# Mutating a minibinder against a Nif11 domain-containing protein

The target is a Nif11 domain-containing protein from Bacteroidales.

Target sequence: MSLQNAIHFISKVDSDADFRKSCYVCKSQSELQELLKKLDMSFSSDEIEDAFNVLELKCQTYEQAGRVHEVKAWFTLFRKD

Starting minibinder: SALEDFLANVSEKEERAIKETIQKLRNFAFNTDDPDKHIDAFEAAFDLLKLLRFIRVAKLKKKASQ

Backbone model:
Amino acid sequence: MSLQNAIHFISKVDSDADFRKSCYVCKSQSELQELLKKLDMSFSSDEIEDAFNVLELKCQTYEQAGRVHEVKAWFTLFRKD
Amino acid sequence: SALEDFLANVSEKEERAIKETIQKLRNFAFNTDDPDKHIDAFEAAFDLLKLLRFIRVAKLKKKASQ
Repeated sequence: MSLQNAIHFISKVDSDADFRKSCYVCKSQSELQELLKKLDMSFSSDEIEDAFNVLELKCQTYEQAGRVHEVKAWFTLFRKD
Repeated sequence: SALEDFLANVSEKEERAIKETIQKLRNFAFNTDDPDKHIDAFEAAFDLLKLLRFIRVAKLKKKASQ
């Protein structure tokens, strides 16, 4: 569990369609974390929020910011529990 | 480009309709017991999120050039 895992997850969702599709066996953020623990990629709710904030601050272009916001919106499709 | 011009002129009403469709796809995905339909609905929602990004970026670039 780490901030680095959350940043890696965001990057992988954006760049790896097979990984992104593998997440869809999960209906909730809790189920997603169980999957991510098996992959040694888990993070807390605070760590994913921090990861989005860090990445938003690093953006130098509208395209970069748009990609971060797109993944954030995608992540919110999973039910909070 | 012609695509960027098209995207920059997408109305706010049309953007709201895309957002509503995303939520309908999410709801369908949670209510289906067919795993292939579940995957397809989430990926369709992701593709629409990507379209919203293209629209928003095109509008921000147009606004910045004014």

Every structure and outcome here reflects a prediction model's view of the interface, not a measurement at the bench.

## Trial 1: p.Ala45Ser

Next to the starting design, our first reference, the p.Ala45Ser variant is predicted to bind the target worse. Either residue, on the binder's third helix, only grazes target Leu77. A hydroxyl may be a poor neighbor for that greasy side chain, so alanine stays.

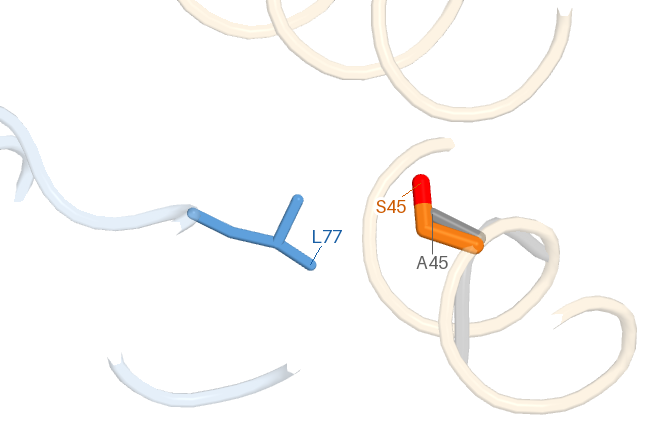
The p.Ala45Ser site beside target Leu77, with the old side chain gray, the new one orange and the target blue. Throughout, dashed lines are the polar contacts of just the one model drawn; a bond that most other predictions lack is treated as absent in the text.

## Trial 2: p.Leu60Tyr

In the model, p.Leu60Tyr likely disfavors complex formation. Late in helix 3, both leucine and tyrosine rest against target Tyr62. Farther away, binder Phe30 and His38 lose their packing with target Lys27 and Tyr24, respectively, while other contacts form. The bulkier ring may shift how the binder sits, and it is dropped.

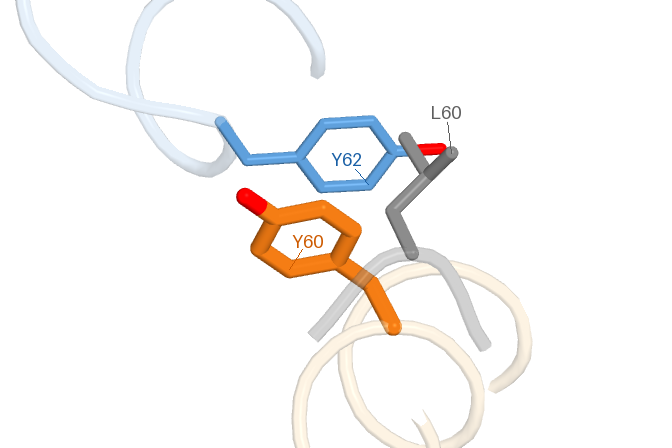
The p.Leu60Tyr mutation beside target Tyr62.

## Trial 3: p.Glu43Asp

Honestly, the p.Glu43Asp mutant looks like a big improvement in predicted binding. On helix 3, glutamate forms a salt bridge with target Arg20, leans on Lys21 and Tyr24, and hydrogen-bonds to that tyrosine. The shorter aspartate pairs with target Lys21 instead and still touches Tyr24.

Elsewhere, binder Arg26 gains a hydrogen bond to the backbone of target Thr76, and the backbones of binder Ala29 and Thr32 bond to target Lys27. This wider settling may matter more than the aspartate itself. The variant becomes the reference.

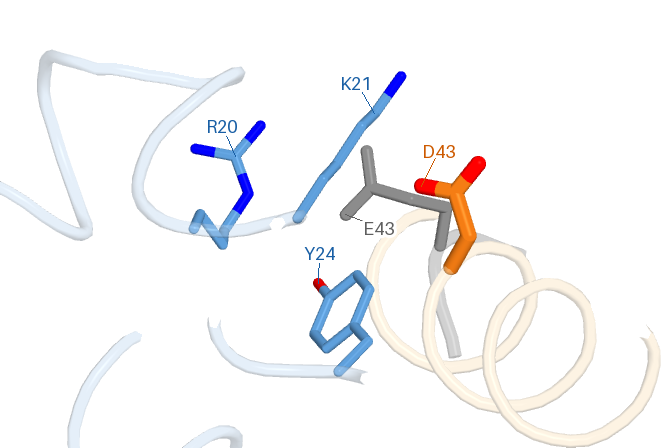
The p.Glu43Asp mutation with target Arg20, Lys21 and Tyr24.

## Trial 4: p.Phe42Met, p.Phe46Lys, p.Arg53Glu and p.Lys61Trp

Modeling suggests that these four mutations, versus the reference, greatly loosen binding. No reliable bound arrangement emerges, so only the old helix 3 contacts offer clues. Binder Phe42 covers target Tyr24, Leu77 and Phe78, while binder Phe46 lies against target Arg20, Glu70 and Trp74. Binder Arg53 and Lys61 pair with target Glu70 and Glu63, respectively. Losing both rings and both salt bridges could explain the result, but no single mutation can be blamed.

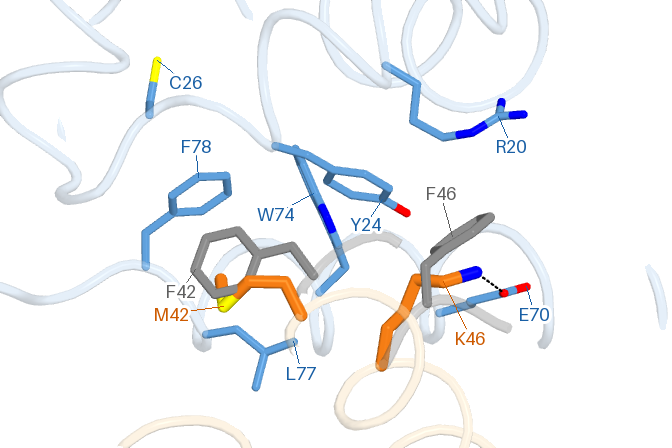
The p.Phe46Lys and p.Phe42Met sites amid target residues including Tyr24, Trp74, Leu77 and Phe78.

## Trial 5: p.Phe46Gln, p.Val57Tyr, p.Leu60Asp and p.Ala64Tyr

Next to the reference, this variant is predicted to bind far worse, and the model cannot place it with confidence. Besides removing the binder's Phe46 ring, it puts bulk and charge into the helix 3 stretch that lines target Tyr62. Either change could spoil the fit, and the set is discarded.

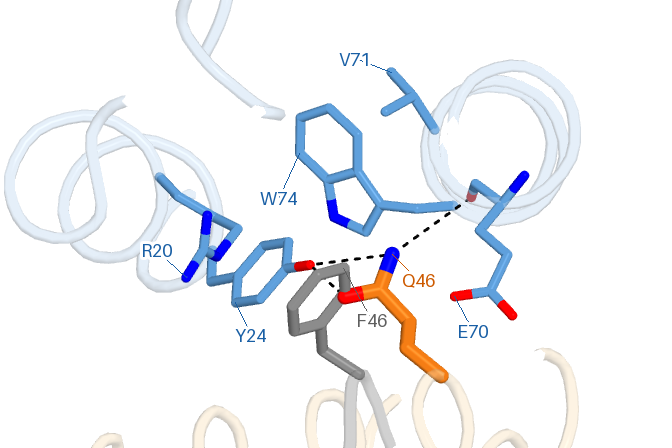
The p.Phe46Gln site with target Arg20, Tyr24, Glu70, Val71 and Trp74.

## Trial 6: p.Ala29Val

By prediction, p.Ala29Val likely favors complex formation. Alanine, on helix 2, holds target Lys27 through a backbone hydrogen bond alone. Valine keeps that bond and also nestles against the lysine. Lysine has a long hydrocarbon stem beneath its charge, which plausibly suits a small branched neighbor. This is the new reference.

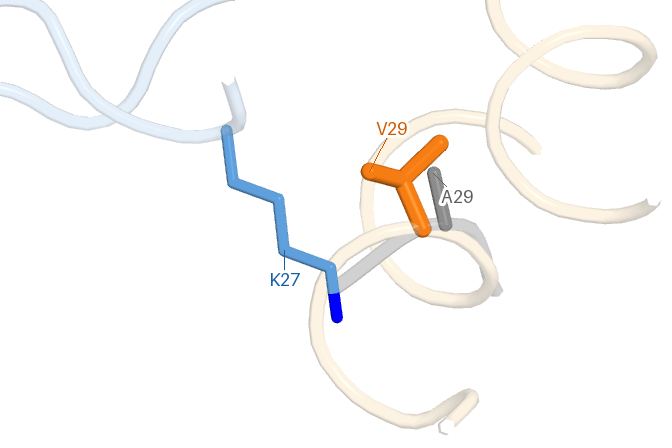
The p.Ala29Val mutation beside target Lys27.

## Trial 7: p.Arg26Glu, p.Thr32Pro, p.Phe46Ile and p.Arg53Ala

This mutant looks like a long step backward in the prediction, with no dependable docking geometry. In the reference, binder Arg26 bonds to the backbone of target Thr76 and Leu77, and binder loop residue Thr32 bonds to target Lys27. Glutamate cannot donate arginine's hydrogen bonds, and proline constrains a loop. The binder also gives up its Phe46 ring and its salt bridge to target Glu70, so the possible causes are tangled.

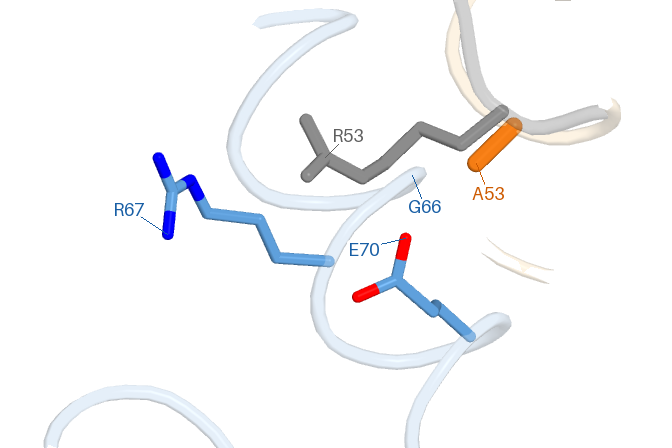
The p.Arg53Ala site, laid onto the earlier design's pose, with target Gly66, Arg67 and Glu70.

## Trial 8: p.Phe30Gln

The modeled complex suggests that p.Phe30Gln, versus the reference, loosens binding. The helix 2 phenylalanine lies against target Lys27 and Arg79. Glutamine leaves that lysine and hydrogen-bonds to the backbone of target Thr76 and Leu77, while binder Arg26 loses those very bonds. The new polar group seems to compete with its neighbor, and phenylalanine stays.

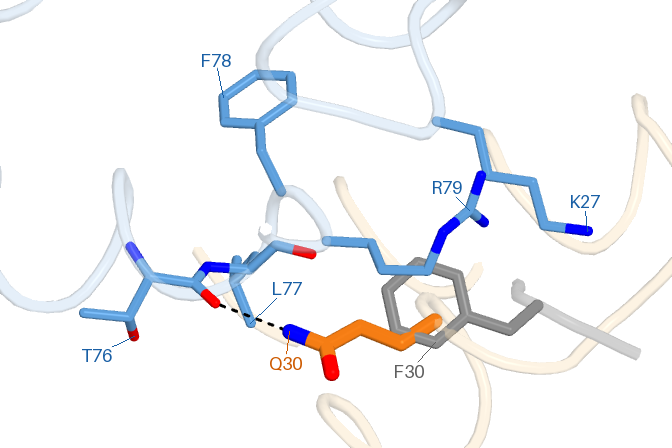
The p.Phe30Gln mutation with target Lys27, Thr76, Leu77, Phe78 and Arg79.

## Trial 9: p.Leu3Glu

Next to the reference, the p.Leu3Glu variant is expected to bind about equally well. Neither residue, on helix 1, makes lasting contact with the target, which probably explains why a new charge matters so little. The mutation is not kept.

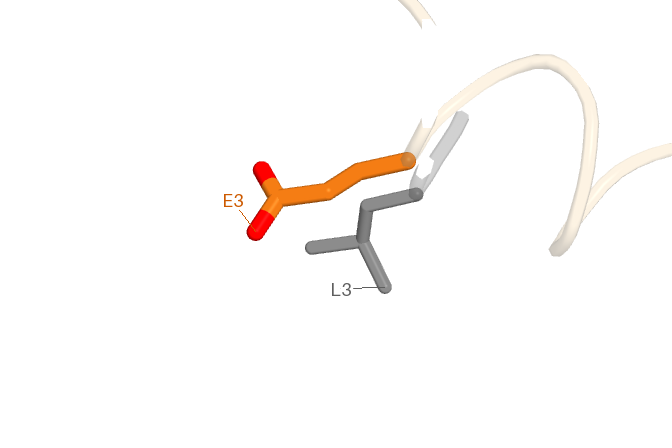
The p.Leu3Glu mutation, with no target residue near enough to draw.

## Trial 10: p.His38Tyr

In the model, p.His38Tyr likely leaves complex formation unaffected. Early in helix 3, histidine bonds to the backbone of target Tyr24 and touches Lys27. Tyrosine moves the bond to target Val25 and touches both it and Lys27. It looks like an even trade, and the reference stands.

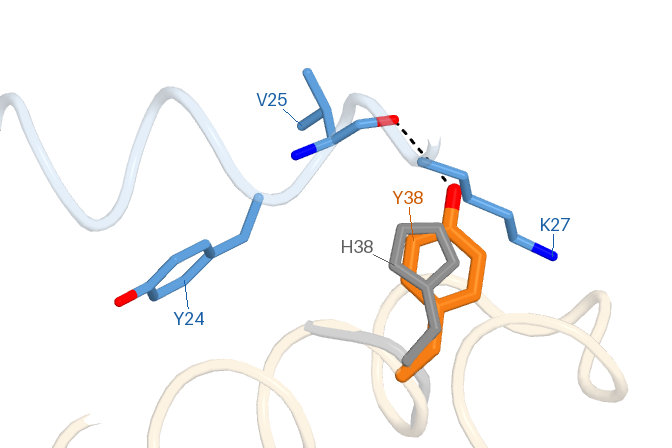
The p.His38Tyr mutation with target Tyr24, Val25 and Lys27.

## Trial 11: p.Arg26Phe

Honestly, the p.Arg26Phe mutant looks like a major setback for predicted binding. Phenylalanine still meets target Leu77 but cannot supply arginine's hydrogen bonds to the target backbone at Thr76 and Leu77. Nearby on helix 2, binder Val29 also lets go of target Lys27. Arginine appears to anchor this region in a way that packing alone cannot, and it stays.

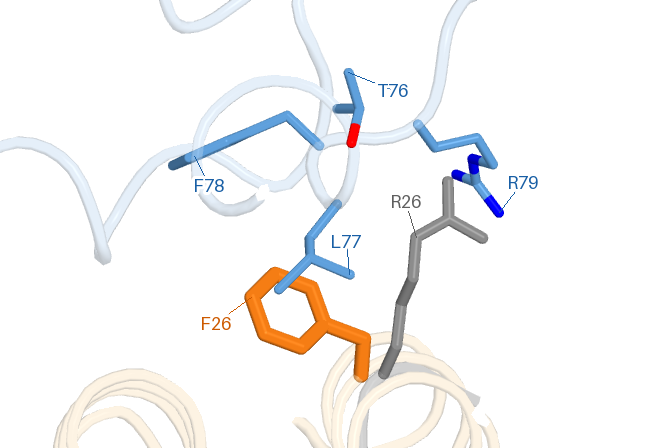
The p.Arg26Phe mutation with target Thr76, Leu77, Phe78 and Arg79.

## Trial 12: p.Asp43Trp

The modeled complex suggests that p.Asp43Trp sharply loosens binding. In the current reference, aspartate touches target Tyr24 without a steady salt bridge. Tryptophan touches both target Tyr24 and Lys21, so contacts alone do not explain the drop. Perhaps a large neutral ring suits this positively charged neighborhood less well than an acid.

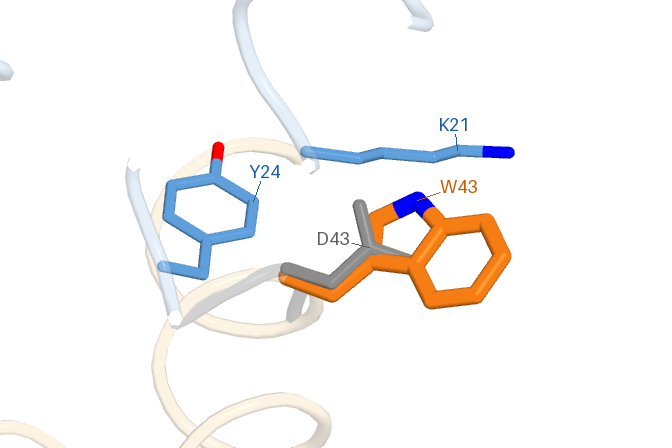
The p.Asp43Trp mutation with target Lys21 and Tyr24.

## Trial 13: p.Arg53Tyr

Compared with the reference, the p.Arg53Tyr variant is predicted to bind far worse. From the middle of helix 3, both side chains lie across target Gly66, Arg67 and Glu70, but only arginine forms a salt bridge with that glutamate. Binder Leu49 also slips off target Trp74. The bridge seems to outweigh any repulsion from target Arg67, and arginine remains.

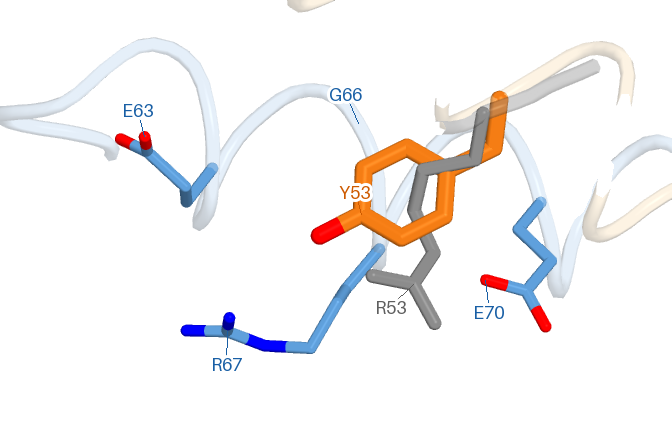
The p.Arg53Tyr mutation with target Glu63, Gly66, Arg67 and Glu70.

## Trial 14: p.Leu7Tyr, p.His38Met, p.Asp43Glu and p.Ser65Ala

Together, these mutations are predicted to favor complex formation. Binder Met38 keeps histidine's contact with target Lys27 but loses its hydrogen bond. Binder position 43 returns to glutamate, now resting on target Lys21 and Tyr24 and pairing with Lys21, where the starting design paired with target Arg20. Binder positions 7 and 65 have no stable target contact before or after. The salt bridge may help, but no mutation is tested alone. All four enter the reference.

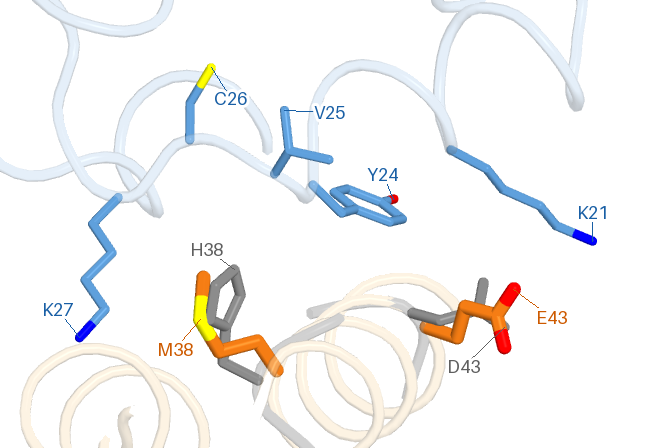
The p.His38Met and p.Asp43Glu sites with target Lys21, Tyr24, Val25, Cys26 and Lys27.

## Trial 15: p.Val29Ala

The p.Val29Ala mutant looks like a big step backward in the model. Alanine now only brushes target Lys27, and the backbone bonds from binder positions 29 and 32 to that lysine disappear, although binder Phe30 gains one. Binder Arg26 also loses its bond to target Thr76. Valine, which stays, probably helps seat this whole corner of the interface.

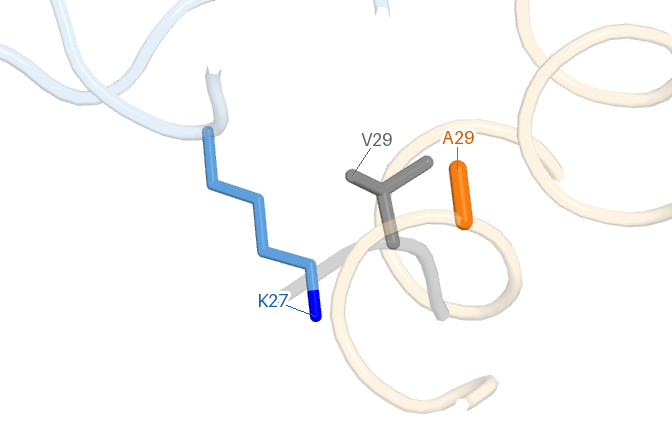
The p.Val29Ala mutation beside target Lys27.

## Trial 16: p.Lys50Arg

The modeled complex suggests that p.Lys50Arg does not appreciably change binding. On helix 3, lysine hardly reaches target Glu70, whereas arginine forms a salt bridge with it. Arginine also comes close to the positive charge of target Arg20, so attraction and repulsion may cancel. Lysine is retained.

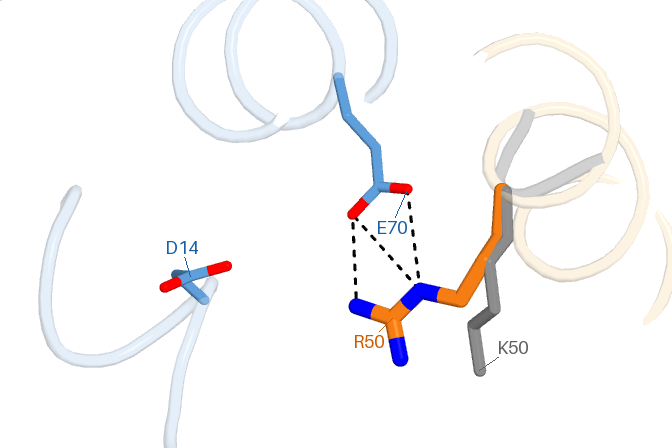
The p.Lys50Arg mutation with target Asp14 and Glu70.

## Trial 17: p.Gln23Met, p.Asn31Ser, p.Met38Lys and p.Phe42Met

Next to the reference, this variant is predicted to bind much worse. Binder positions 23 and 31, on helix 2, make no lasting target contact, and binder Met42 keeps the ring's partners, target Tyr24, Leu77 and Phe78. Binder Lys38, however, replaces packing against target Lys27 with a like charge beside it. Repulsion is a reasonable suspect, though the other mutations may contribute. None is kept.

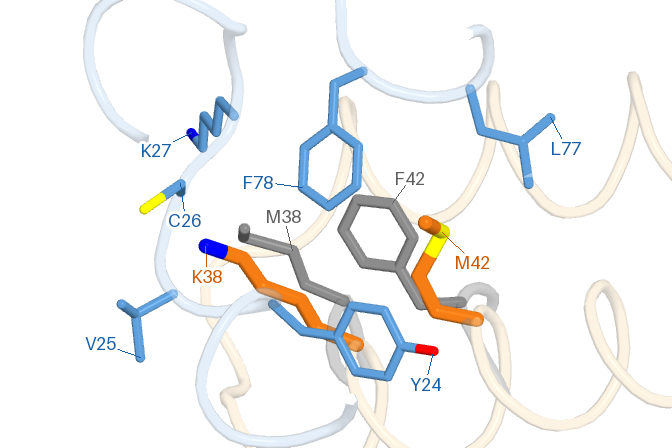
The p.Phe42Met and p.Met38Lys sites amid target residues including Tyr24, Lys27, Leu77 and Phe78.

## Trial 18: p.Ala64Arg

By prediction, p.Ala64Arg likely leaves complex formation unaffected. Both residues touch target Tyr62 from the end of helix 3, where a long side chain presumably has room to spare. Arginine finds no new partner, and alanine stays.

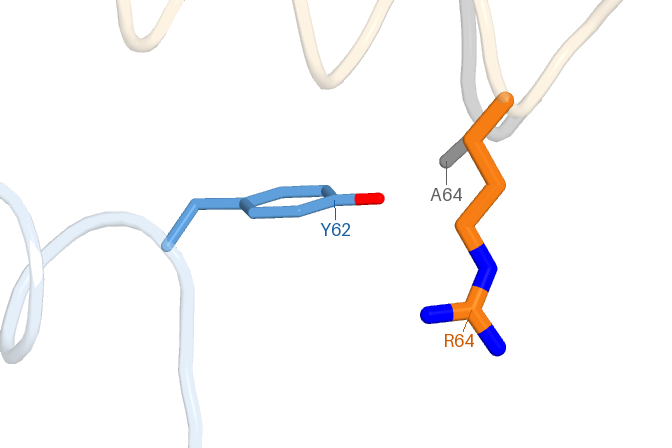
The p.Ala64Arg mutation beside target Tyr62.

## Trial 19: p.Asp33Thr

Honestly, the p.Asp33Thr mutant looks like a wash in the model. The binder's loop aspartate only skims target Lys27, and threonine makes no consistent contact, so there seems little to lose. The reference is unchanged.

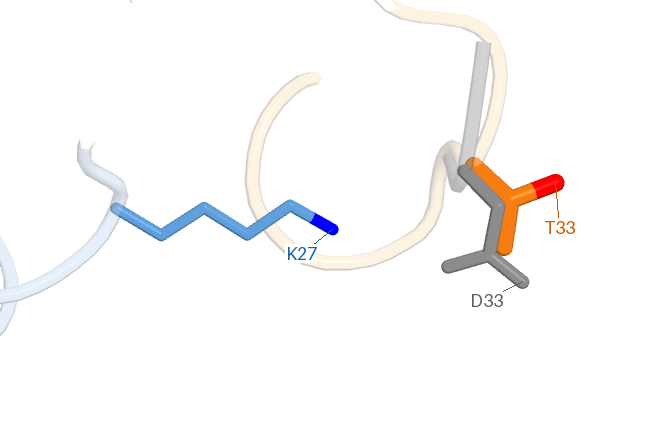
The p.Asp33Thr mutation near target Lys27.

## The resulting design

The best design overall comes from trial 14: SALEDFYANVSEKEERAIKETIQKLRNFVFNTDDPDKMIDAFEAAFDLLKLLRFIRVAKLKKKAAQ

It differs from the start by p.Leu7Tyr, p.Ala29Val, p.His38Met and p.Ser65Ala, with binder position 43 back at glutamate. It is predicted to bind far better than the starting design, and its interface is modeled with confidence.

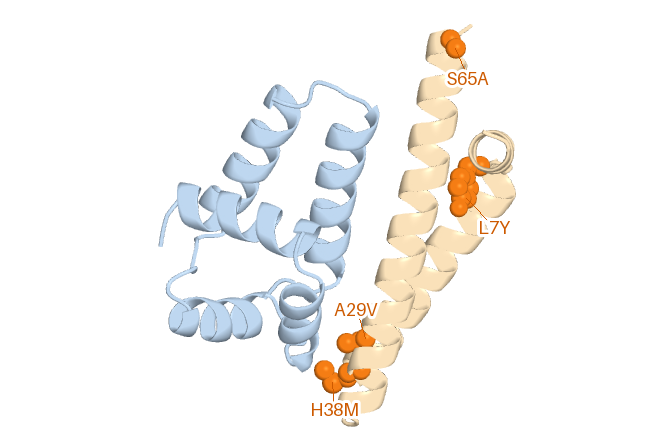
The whole final complex, with the target pale blue, the binder pale orange and side chains that differ from the start as orange spheres.

## What this target wants from a binder

The predictions most clearly favor three binder residues: Arg26 to hydrogen-bond with the target backbone at Thr76 and Leu77, Val29 to sit beside target Lys27, and Arg53 to pair with target Glu70. They also favor an acid at binder position 43, near target Lys21 and Tyr24. Both aspartate and glutamate appear in improved designs, so the preferred length may depend on the surroundings.

Nonpolar side chains supply most of the remaining modeled interface. Binder Phe30, Ala45 and Leu60 each outperform the more polar replacement tried. Binder Phe42 and Phe46 together cover target Tyr24, Trp74, Leu77 and Phe78 and look worth preserving, although they are only ever changed alongside other residues. Binder position 38 accommodates histidine, tyrosine or methionine against target Lys27.

The predictions argue against trading the charges at binder positions 26, 43 or 53 for aromatic rings, shrinking binder Val29, or adding a polar group that competes with binder Arg26. More tentatively, they disfavor a positive charge beside target Lys27.